# Editing a nanobody against ribosomal protein eL38

The target is large ribosomal subunit protein eL38.

Target sequence: MFQPRSPRLVAMPRKIEEIKDFLLTARRKDAKSVKIKKNKDNVKFKVRCSRYLYTLVITDKEKAEKLKQSLPPGLAVKELK

Starting nanobody (both chains numbered sequentially): QVQLVESGGGLVQAGASLRLSCAASGSGAGADDDEMGWYRQAPGKQRELVAAIESDGIDINYADSVKGRFTISRDRAKNMVYLQMNSLKPEDTAVYYCNFEFVSGPSVEFSWGQGTQVTVSS

In silico complex, binder last:
């Protein structure tokens, strides 16, 4: 029986689970912009890099505001409605 | 679990157009905060974003290489996403994968289609 799915298919996670990792991603040289959407029960942050969109979801509104203020100063940020 | 079915791929000559469609169904389809999109993977290359569209149907990301030639759109009521591909070039040859992302509470979930082949001959 044959094994494995392509490593590239498995190795393309768009999910970021920790604020620290999102900040590292946003500091990458190929990071182009961040989009922020506030939902009723969470805040979604999405960083666009050259090939991928990466997403972090935060339910704590205070931590979300602190993350927004901690984004690299030269990075374009758009808040979605 | 969201299931994705792509259609519309094929073999065309350079300069032609194709329209890709993707239907999302199952648990999570129609979530309040979702995003649908297209990624592509050419032989020997990494999968890359082509286009993505947010739940509002307005906020869109395009890869630089397709801007002005490709247009993404969605029908939120039917949970469909479309990619109109105009002025196709041989370098657009790839398997095109539909992608669905939805946010549920503290979580984000992702689903991928099986892909549809687009081949552009010169």
């Amino acid at each position: 029986m044959f094994q494995p799915r392509s490593p590239r298919l498995v190795a393309m996670p768009r999910k970021i689970e920790e604020i620290k990792d999102f900040l590292l991603t946003a500091r990458r040289k190929d990071a182009k912009s961040v989009k922020i959407k506030k939902n009723k029960d969470n805040v979604k942050f999405k960083v666009r890099c050259s090939r991928y969109l990466y997403t972090l979801v935060i339910t704590d509104k205070e931590k979300a505001e602190k993350l927004k203020q901690s984004l690299p100063p030269g990075l374009a940020v758009k808040e979605l409605k | 679990q969201v299931q994705l079915v792509e259609s519309g791929g094929g073999l065309v000559q350079a300069g032609a157009s194709l329209r890709l469609s993707c239907a999302a169904s199952g648990s999570g389809a129609g979530a309040d905060d979702d995003e649908m999109g297209w990624y592509r993977q050419a032989p020997g290359k990494q999968r890359e974003l082509v286009a993505a569209i947010e739940s509002d149907g307005i906020d869109i990301n395009y890869a630089d290489s397709v801007k002005g030639r490709f247009t993404i759109s969605r029908d939120r009521a039917k949970n469909m996403v479309y990619l109109q591909m105009n002025s196709l070039k041989p370098e657009d040859t790839a398997v095109y994968y539909c992608n669905f992302e939805f946010v549920s509470g503290p979580s984000v979930e992702f689903s991928w289609g099986q892909g549809t082949q687009v081949t552009v001959s010169s």

All structures here were predicted, and the binding outcomes were computed from them rather than measured.

## 1. Asp33→Gln + Pro106→Ser + Phe110→Trp

In the binder's CDR1, Asp33 formed salt bridges with target Lys37 and Lys44 and a hydrogen bond with Asn39. In CDR3, Pro106 grazed target Val57 and Thr59, while Phe110 lay against Arg14 and Lys15. Binding-wise, the variant was predicted to be greatly improved, and it became the parent sequence.

The pose shifted, Gln33 held no steady contact, and Ser106 grazed the same residues as proline. Trp110 additionally reached target Pro13 and Thr55. Its broader ring plausibly helped, though no edit could be credited alone.

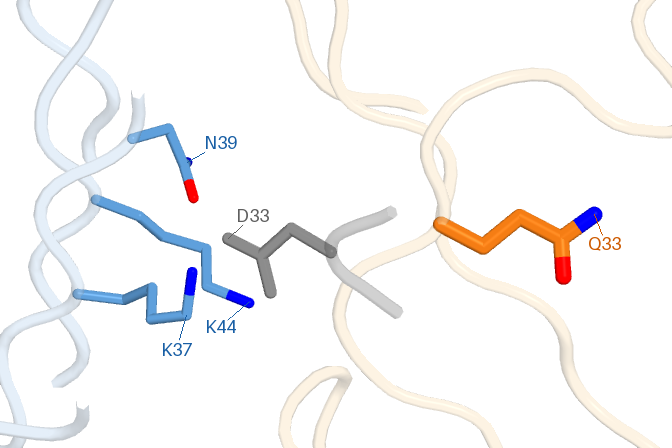
Asp33→Gln beside target Lys37, Asn39 and Lys44, with the old side chain gray, the new one orange and target residues blue. Throughout, dashed lines are the polar contacts of just the one model drawn; the description keeps to bonds found in a majority of the models.

## 2. Asp34→Gly + Glu35→Lys

In CDR1, Asp34 brushed target Lys44, and Glu35 paired with target Lys35 and Lys46. As a result of these edits, much predicted affinity was lost, and the parent sequence stayed.

No reliable pose emerged. Both edits removed an acid, and the new lysine probably faced repulsion from the target's lysines.

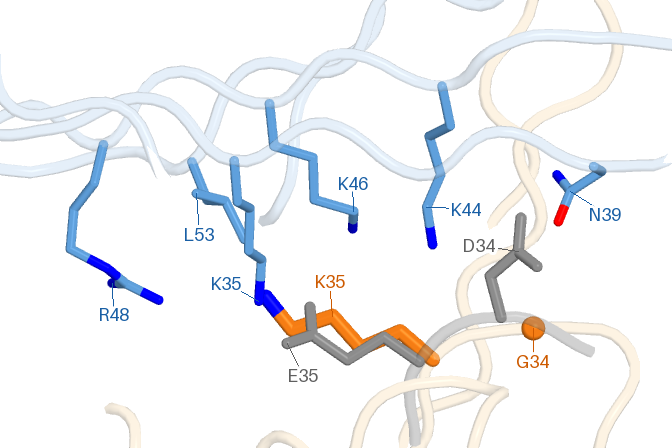
Asp34→Gly + Glu35→Lys laid onto the parent pose, near target Lys35, Lys44 and Lys46.

## 3. Asp59→Glu + Glu101→Asp + Ser106→Arg

Asp59 in CDR2 formed salt bridges with target Lys35 and Lys78 and touched Leu80. In CDR3, Glu101 paired with target Lys44 and Lys46, and Ser106 skimmed Val57 and Thr59. The predictions suggested that these edits may render the binder far less potent at binding, so they were dropped.

The binder could not be placed with confidence. Both acids kept their charge, so their altered reach may have mattered, or the arginine may have suited this basic target poorly.

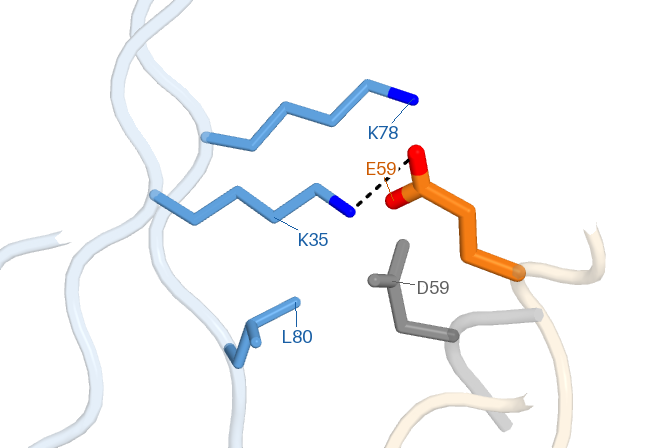
Asp59→Glu with target Lys35, Lys78 and Leu80.

## 4. Gln33→Asp + Phe102→Asn + Trp110→Asp

Gln33 and CDR3's Phe102 had no steady partners, whereas Trp110 covered target Pro13, Arg14, Lys15 and Thr55. With these edits, the modelled complex seemed far more loosely bound, and the parent sequence was retained.

The pose was uncertain. Losing the tryptophan's packing surface was the likeliest cause, although the other edits may have contributed.

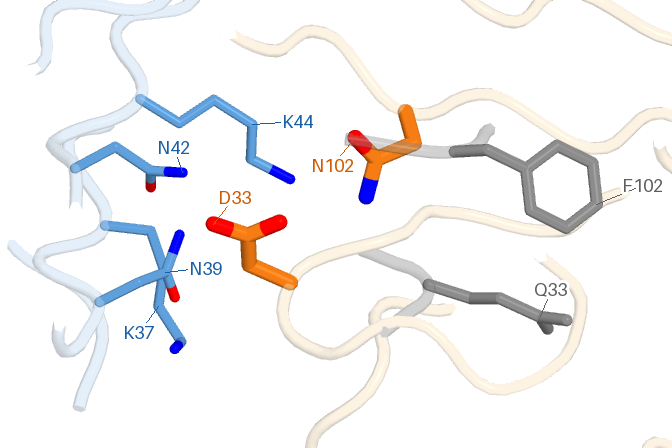
Gln33→Asp + Phe102→Asn laid onto the parent pose, near target Lys37, Asn39, Asn42 and Lys44.

## 5. Ile58→Arg

Ile58 in CDR2 made no lasting contact with the target. When this edit was applied, predicted binding went up, giving a new parent sequence.

Arg58 only grazed target Lys81, and binder Val108 lost a backbone hydrogen bond to target Lys15. These contacts did not explain the gain.

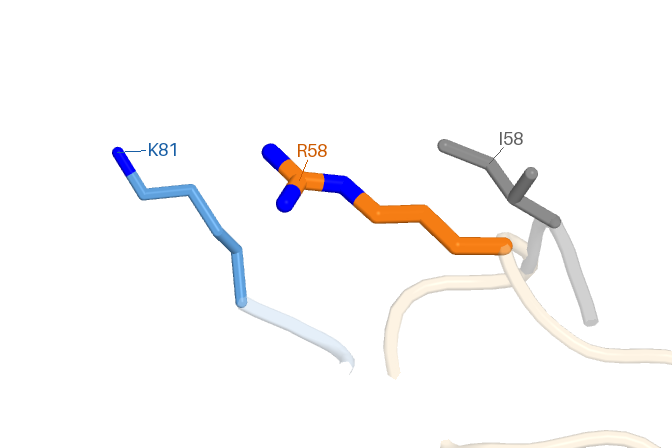
Ile58→Arg beside target Lys81.

## 6. Asp59→Phe + Phe102→Leu + Ser104→Arg

Asp59 paired with target Lys35 and Lys78, while CDR3's Phe102 and Ser104 lacked steady contacts. Edited this way, the binder was expected to bind much less strongly, and the variant was discarded.

Phe59 rested against target Lys35, Ile36, Lys78 and Leu80, but Leu102 and Arg104 found no partners. The pose shifted, and framework Leu49 lost its backbone hydrogen bond to target Val10. The missing salt bridges at position 59 were a likely cause.

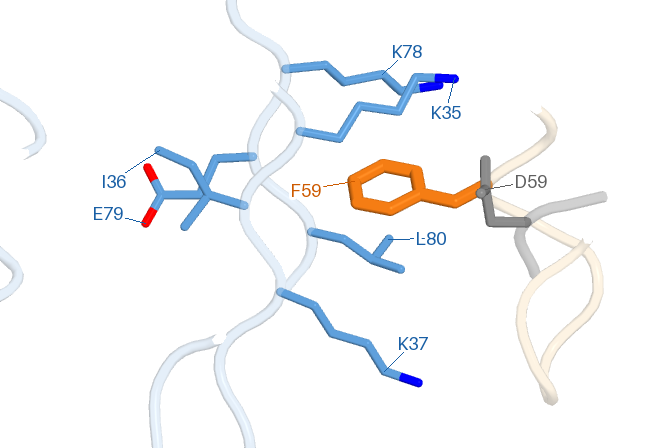
Asp59→Phe among target Lys35, Ile36, Lys78 and Leu80.

## 7. Gln33→Asn + Arg58→Ile + Glu109→Asp

In the current parent sequence, Gln33 touched target Asn39 and hydrogen-bonded to Asn42. Arg58 brushed target Lys81, and CDR3's Glu109 had no steady partner. Binding-wise, the variant was predicted to be severely impaired, and it was set aside.

The pose shifted, and none of the new residues held a contact. Asparagine may have been too short to reach target Asn42, and the variant also undid the favorable edit at position 58.

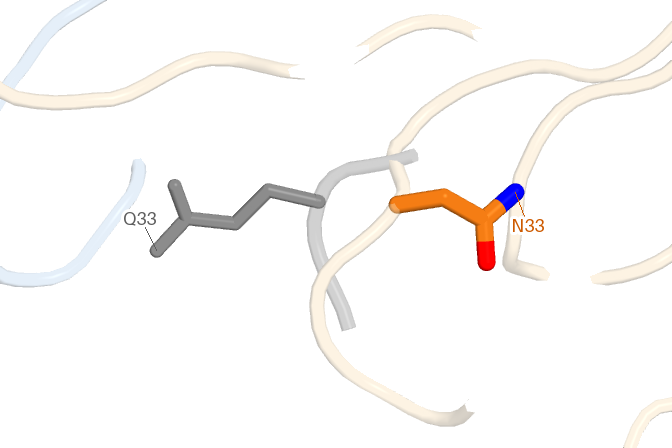
Gln33→Asn with the old binder laid onto the new pose and no target residue close enough to draw.

## 8. Asp56→His + Gly105→Ala + Ser106→His

Asp56 in CDR2 had no steady contact. In CDR3, the Gly105 backbone hydrogen-bonded to target Asn42, and Ser106 skimmed Val57 and Thr59. As a result of these edits, computed affinity fell sharply, leaving the parent sequence in place.

His56 found no partner and His106 leaned on target Thr59. Neither Ala105 nor Gln33 kept its hydrogen bond to target Asn42. Glycine may permit a backbone shape that even alanine disfavors.

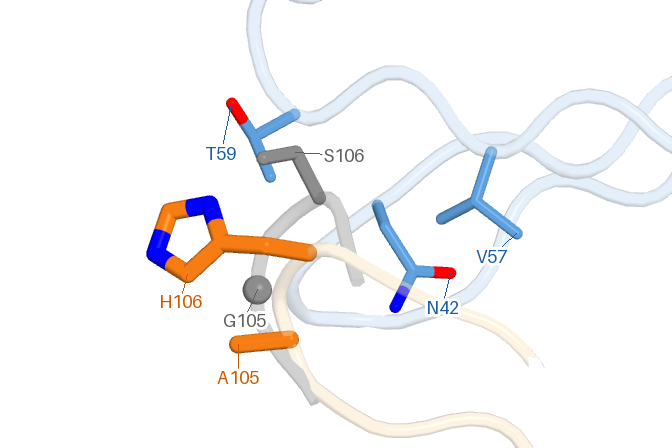
Gly105→Ala + Ser106→His near target Asn42, Val57 and Thr59.

## 9. Asp59→Asn + Gly105→Tyr

Asp59 engaged target Lys35 and Lys78, and Gly105 bonded to target Asn42. In the models, this pair appeared to make the binder far less potent at binding, and it was not kept.

No dependable pose was found. Asparagine retained aspartate's size without its charge, while tyrosine may have crowded the target's Asn42 loop. Either could have been responsible.

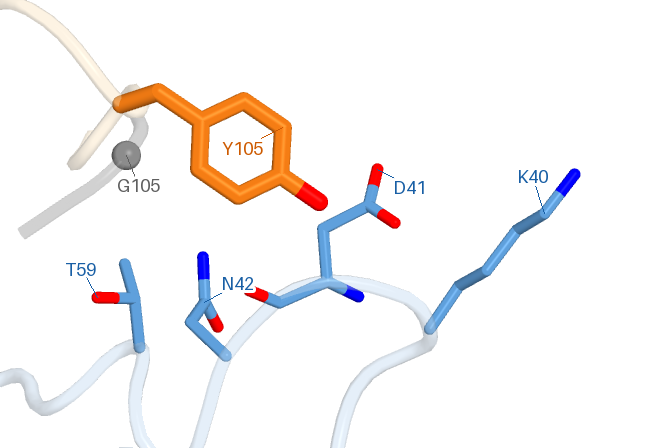
Gly105→Tyr laid onto the parent pose, near target Lys40, Asp41, Asn42 and Thr59.

## 10. Asp59→Phe

Here only Asp59 changed, the residue that sat on target Leu80 and paired with Lys35 and Lys78. With this edit, the predicted complex seemed much more loosely bound, so aspartate stayed.

Phe59 spread across target Lys35 to Lys37 and Lys78 to Leu80. Binder Glu35 lost its salt bridge to target Lys35, and Leu49 lost its bond to target Val10. Broader packing apparently could not replace a well-placed charge.

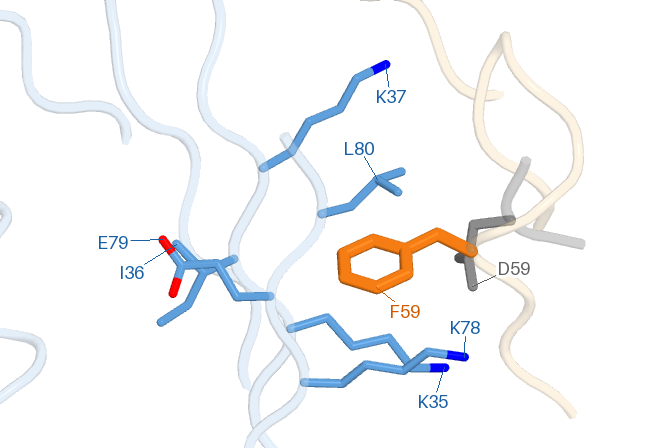
Asp59→Phe against target Lys35 to Lys37 and Lys78 to Leu80.

## 11. Asp34→Asn + Ala52→Leu

Neither Asp34 in CDR1 nor Ala52 in CDR2 held a steady contact in the parent sequence. When these edits were applied, modelled binding rose, and the variant became the parent sequence.

Asn34 remained unpartnered, and Leu52 just reached target Leu53. A little hydrophobic contact may have helped, but so light a touch hardly explained the result.

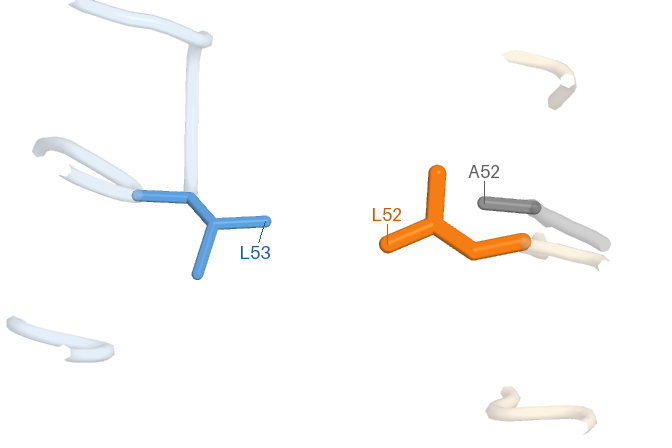
Ala52→Leu beside target Leu53.

## 12. Gln33→Asp + Leu52→Ala + Arg58→Ile

Gln33 contacted target Asn39 and Asn42, Leu52 brushed target Leu53, and Arg58 now had no steady partner. With these starting residues restored, the binder was predicted to bind far less strongly, and the reversions were rejected.

Asp33 regained salt bridges to target Lys37 and Lys44, while Ala52 still grazed Leu53 and Ile58 stayed unpartnered. However, the pose shifted and framework Tyr39 left target Met12 and Pro13. The restored bridges may have come with a poorer overall fit.

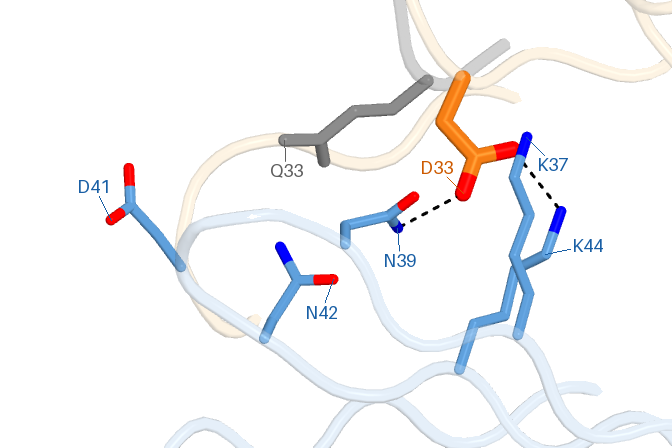
Gln33→Asp near target Lys37, Asn39, Asn42 and Lys44.

## 13. Trp110→Glu

Trp110 lay across target Pro13, Arg14, Lys15 and Thr55. Binding-wise, the variant was computed to be greatly impaired, and tryptophan was retained.

The binder adopted a different pose, with Glu110 pairing with target Lys78. Despite the basic residues around it, this position seemed to need a broad ring more than a complementary charge.

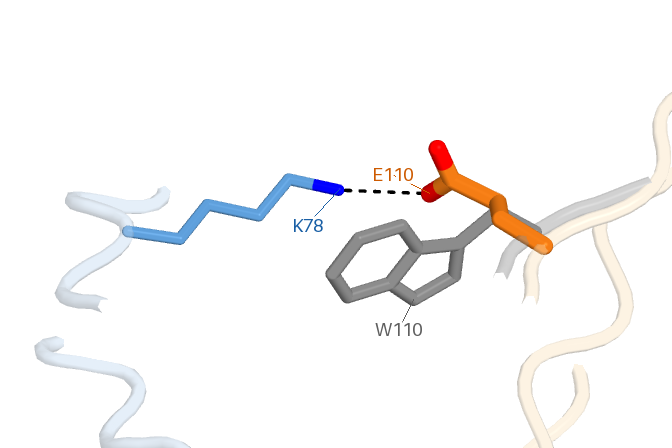
Trp110→Glu with target Lys78, the old binder laid onto the new pose.

## 14. Gly105→Ile + Ser106→Asp

Gly105 bonded through its backbone to target Asn42, and Ser106 lightly touched Val57 and Thr59. As a result of these edits, predicted affinity dropped steeply, and the parent sequence stood.

The pose could not be resolved. Branched isoleucine may have strained the loop, consistent with the other glycine replacements, though none was tested alone.

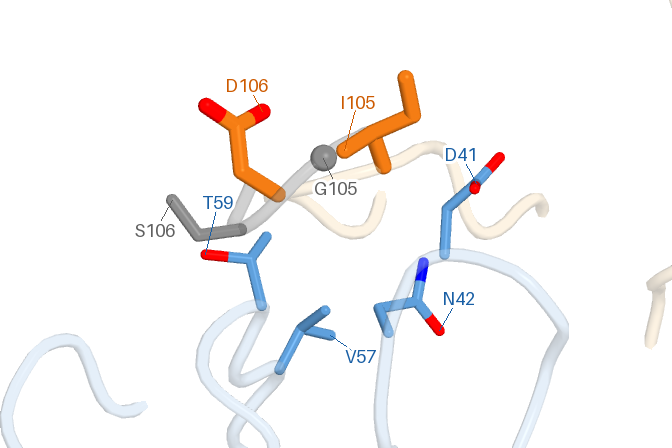
Gly105→Ile + Ser106→Asp near target Asp41, Asn42, Val57 and Thr59.

## 15. Ser106→Pro

Ser106 made only glancing contact with target Val57 and Thr59. Restoring proline was predicted to leave the binder about equally potent at binding, and serine stayed.

Pro106 rested on target Thr59. Either small residue seemed acceptable, suggesting that this position contributed little to the first variant's gain.

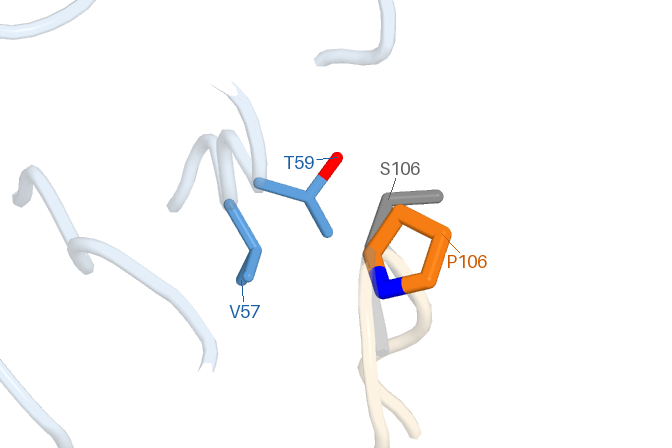
Ser106→Pro beside target Val57 and Thr59.

## 16. Glu54→Tyr + Asn61→Ser

In CDR2, Glu54 formed salt bridges with target Lys35 and Lys44 and touched Lys37 and Leu80, while Asn61 grazed target Arg48. With these edits, the modelled complex seemed more loosely bound, and they were not adopted.

Tyr54 lay against target Lys35, Lys46 and Leu80, and Ser61 brushed Lys35. Binder Glu35 traded target Lys35 for Lys44. The ring and this rearrangement probably compensated only partly for the lost acid.

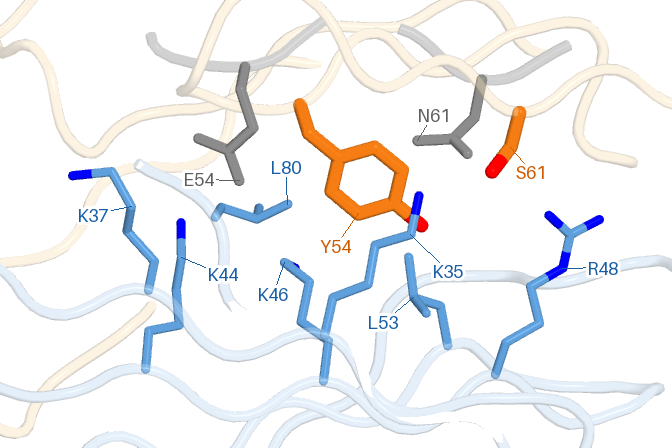
Glu54→Tyr + Asn61→Ser near target Lys35, Lys44, Lys46, Arg48 and Leu80.

## 17. Glu54→Leu + Glu101→Ser

Glu54 paired with target Lys35 and Lys44, and Glu101 with target Lys44 and Lys46. When these edits were applied, expected binding went far down, so both glutamates stayed.

No trustworthy pose remained. Removing both acids probably left the target's lysine cluster without enough countercharge.

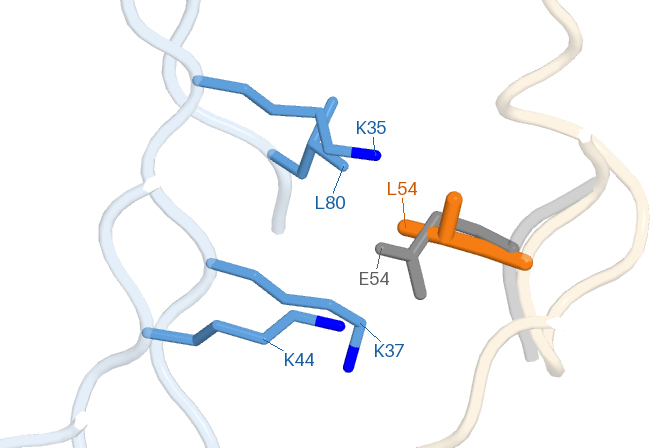
Glu54→Leu laid onto the parent pose, near target Lys35, Lys37, Lys44 and Leu80.

## 18. Ser55→Tyr + Asp59→Met + Trp110→Tyr

Ser55 in CDR2 grazed target Lys37, Asp59 paired with Lys35 and Lys78, and Trp110 covered Pro13 to Lys15 and Thr55. So edited, the binder was predicted to bind much less strongly, and the parent sequence was kept.

The pose shifted. Tyr55 found no partner, Met59 lay among the target's lysines without salt bridges, and Tyr110 only skimmed target Lys15 and Thr55. Lost charge pairing and reduced packing may both have contributed.

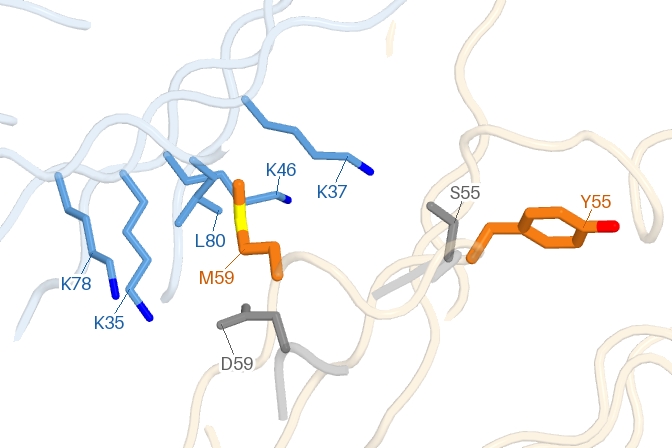
Asp59→Met + Ser55→Tyr near target Lys35, Lys37, Lys46, Lys78 and Leu80.

## The best design

Variant 11 was best overall, with a confidently modelled interface and far stronger predicted binding than the start. It carried Asp33→Gln + Asp34→Asn + Ala52→Leu + Ile58→Arg + Pro106→Ser + Phe110→Trp.

Final sequence: QVQLVESGGGLVQAGASLRLSCAASGSGAGADQNEMGWYRQAPGKQRELVALIESDGRDINYADSVKGRFTISRDRAKNMVYLQMNSLKPEDTAVYYCNFEFVSGSSVEWSWGQGTQVTVSS

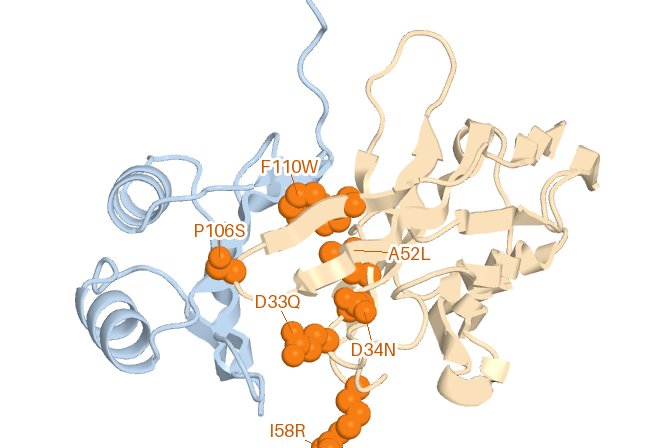
The final complex, with the target pale blue, the binder pale orange and side chains that differ from the start as orange spheres.

## What this target wants

The predictions favored acids at binder positions 35, 54, 59 and 101, facing target Lys35, Lys44, Lys46 and Lys78. Only Asp59 was tested alone among these. They also favored tryptophan at 110 over target Pro13 to Lys15, and designs keeping Gln33 and Gly105 beside target Asn42.

In the final model, binder Val103 and Val108 covered target Val57, while framework Tyr39, Arg47, Leu49 and Trp112 held target Val10 to Pro13. Arg58 and the Asn34 and Leu52 pair helped for unclear reasons, and position 106 accepted serine or proline.

The predictions argued against neutralizing or reversing the paired acids, replacing Gly105 with anything larger, or shrinking Trp110. Even on this basic target, acids were not favored everywhere: designs with one at position 33 or 110 fared worse.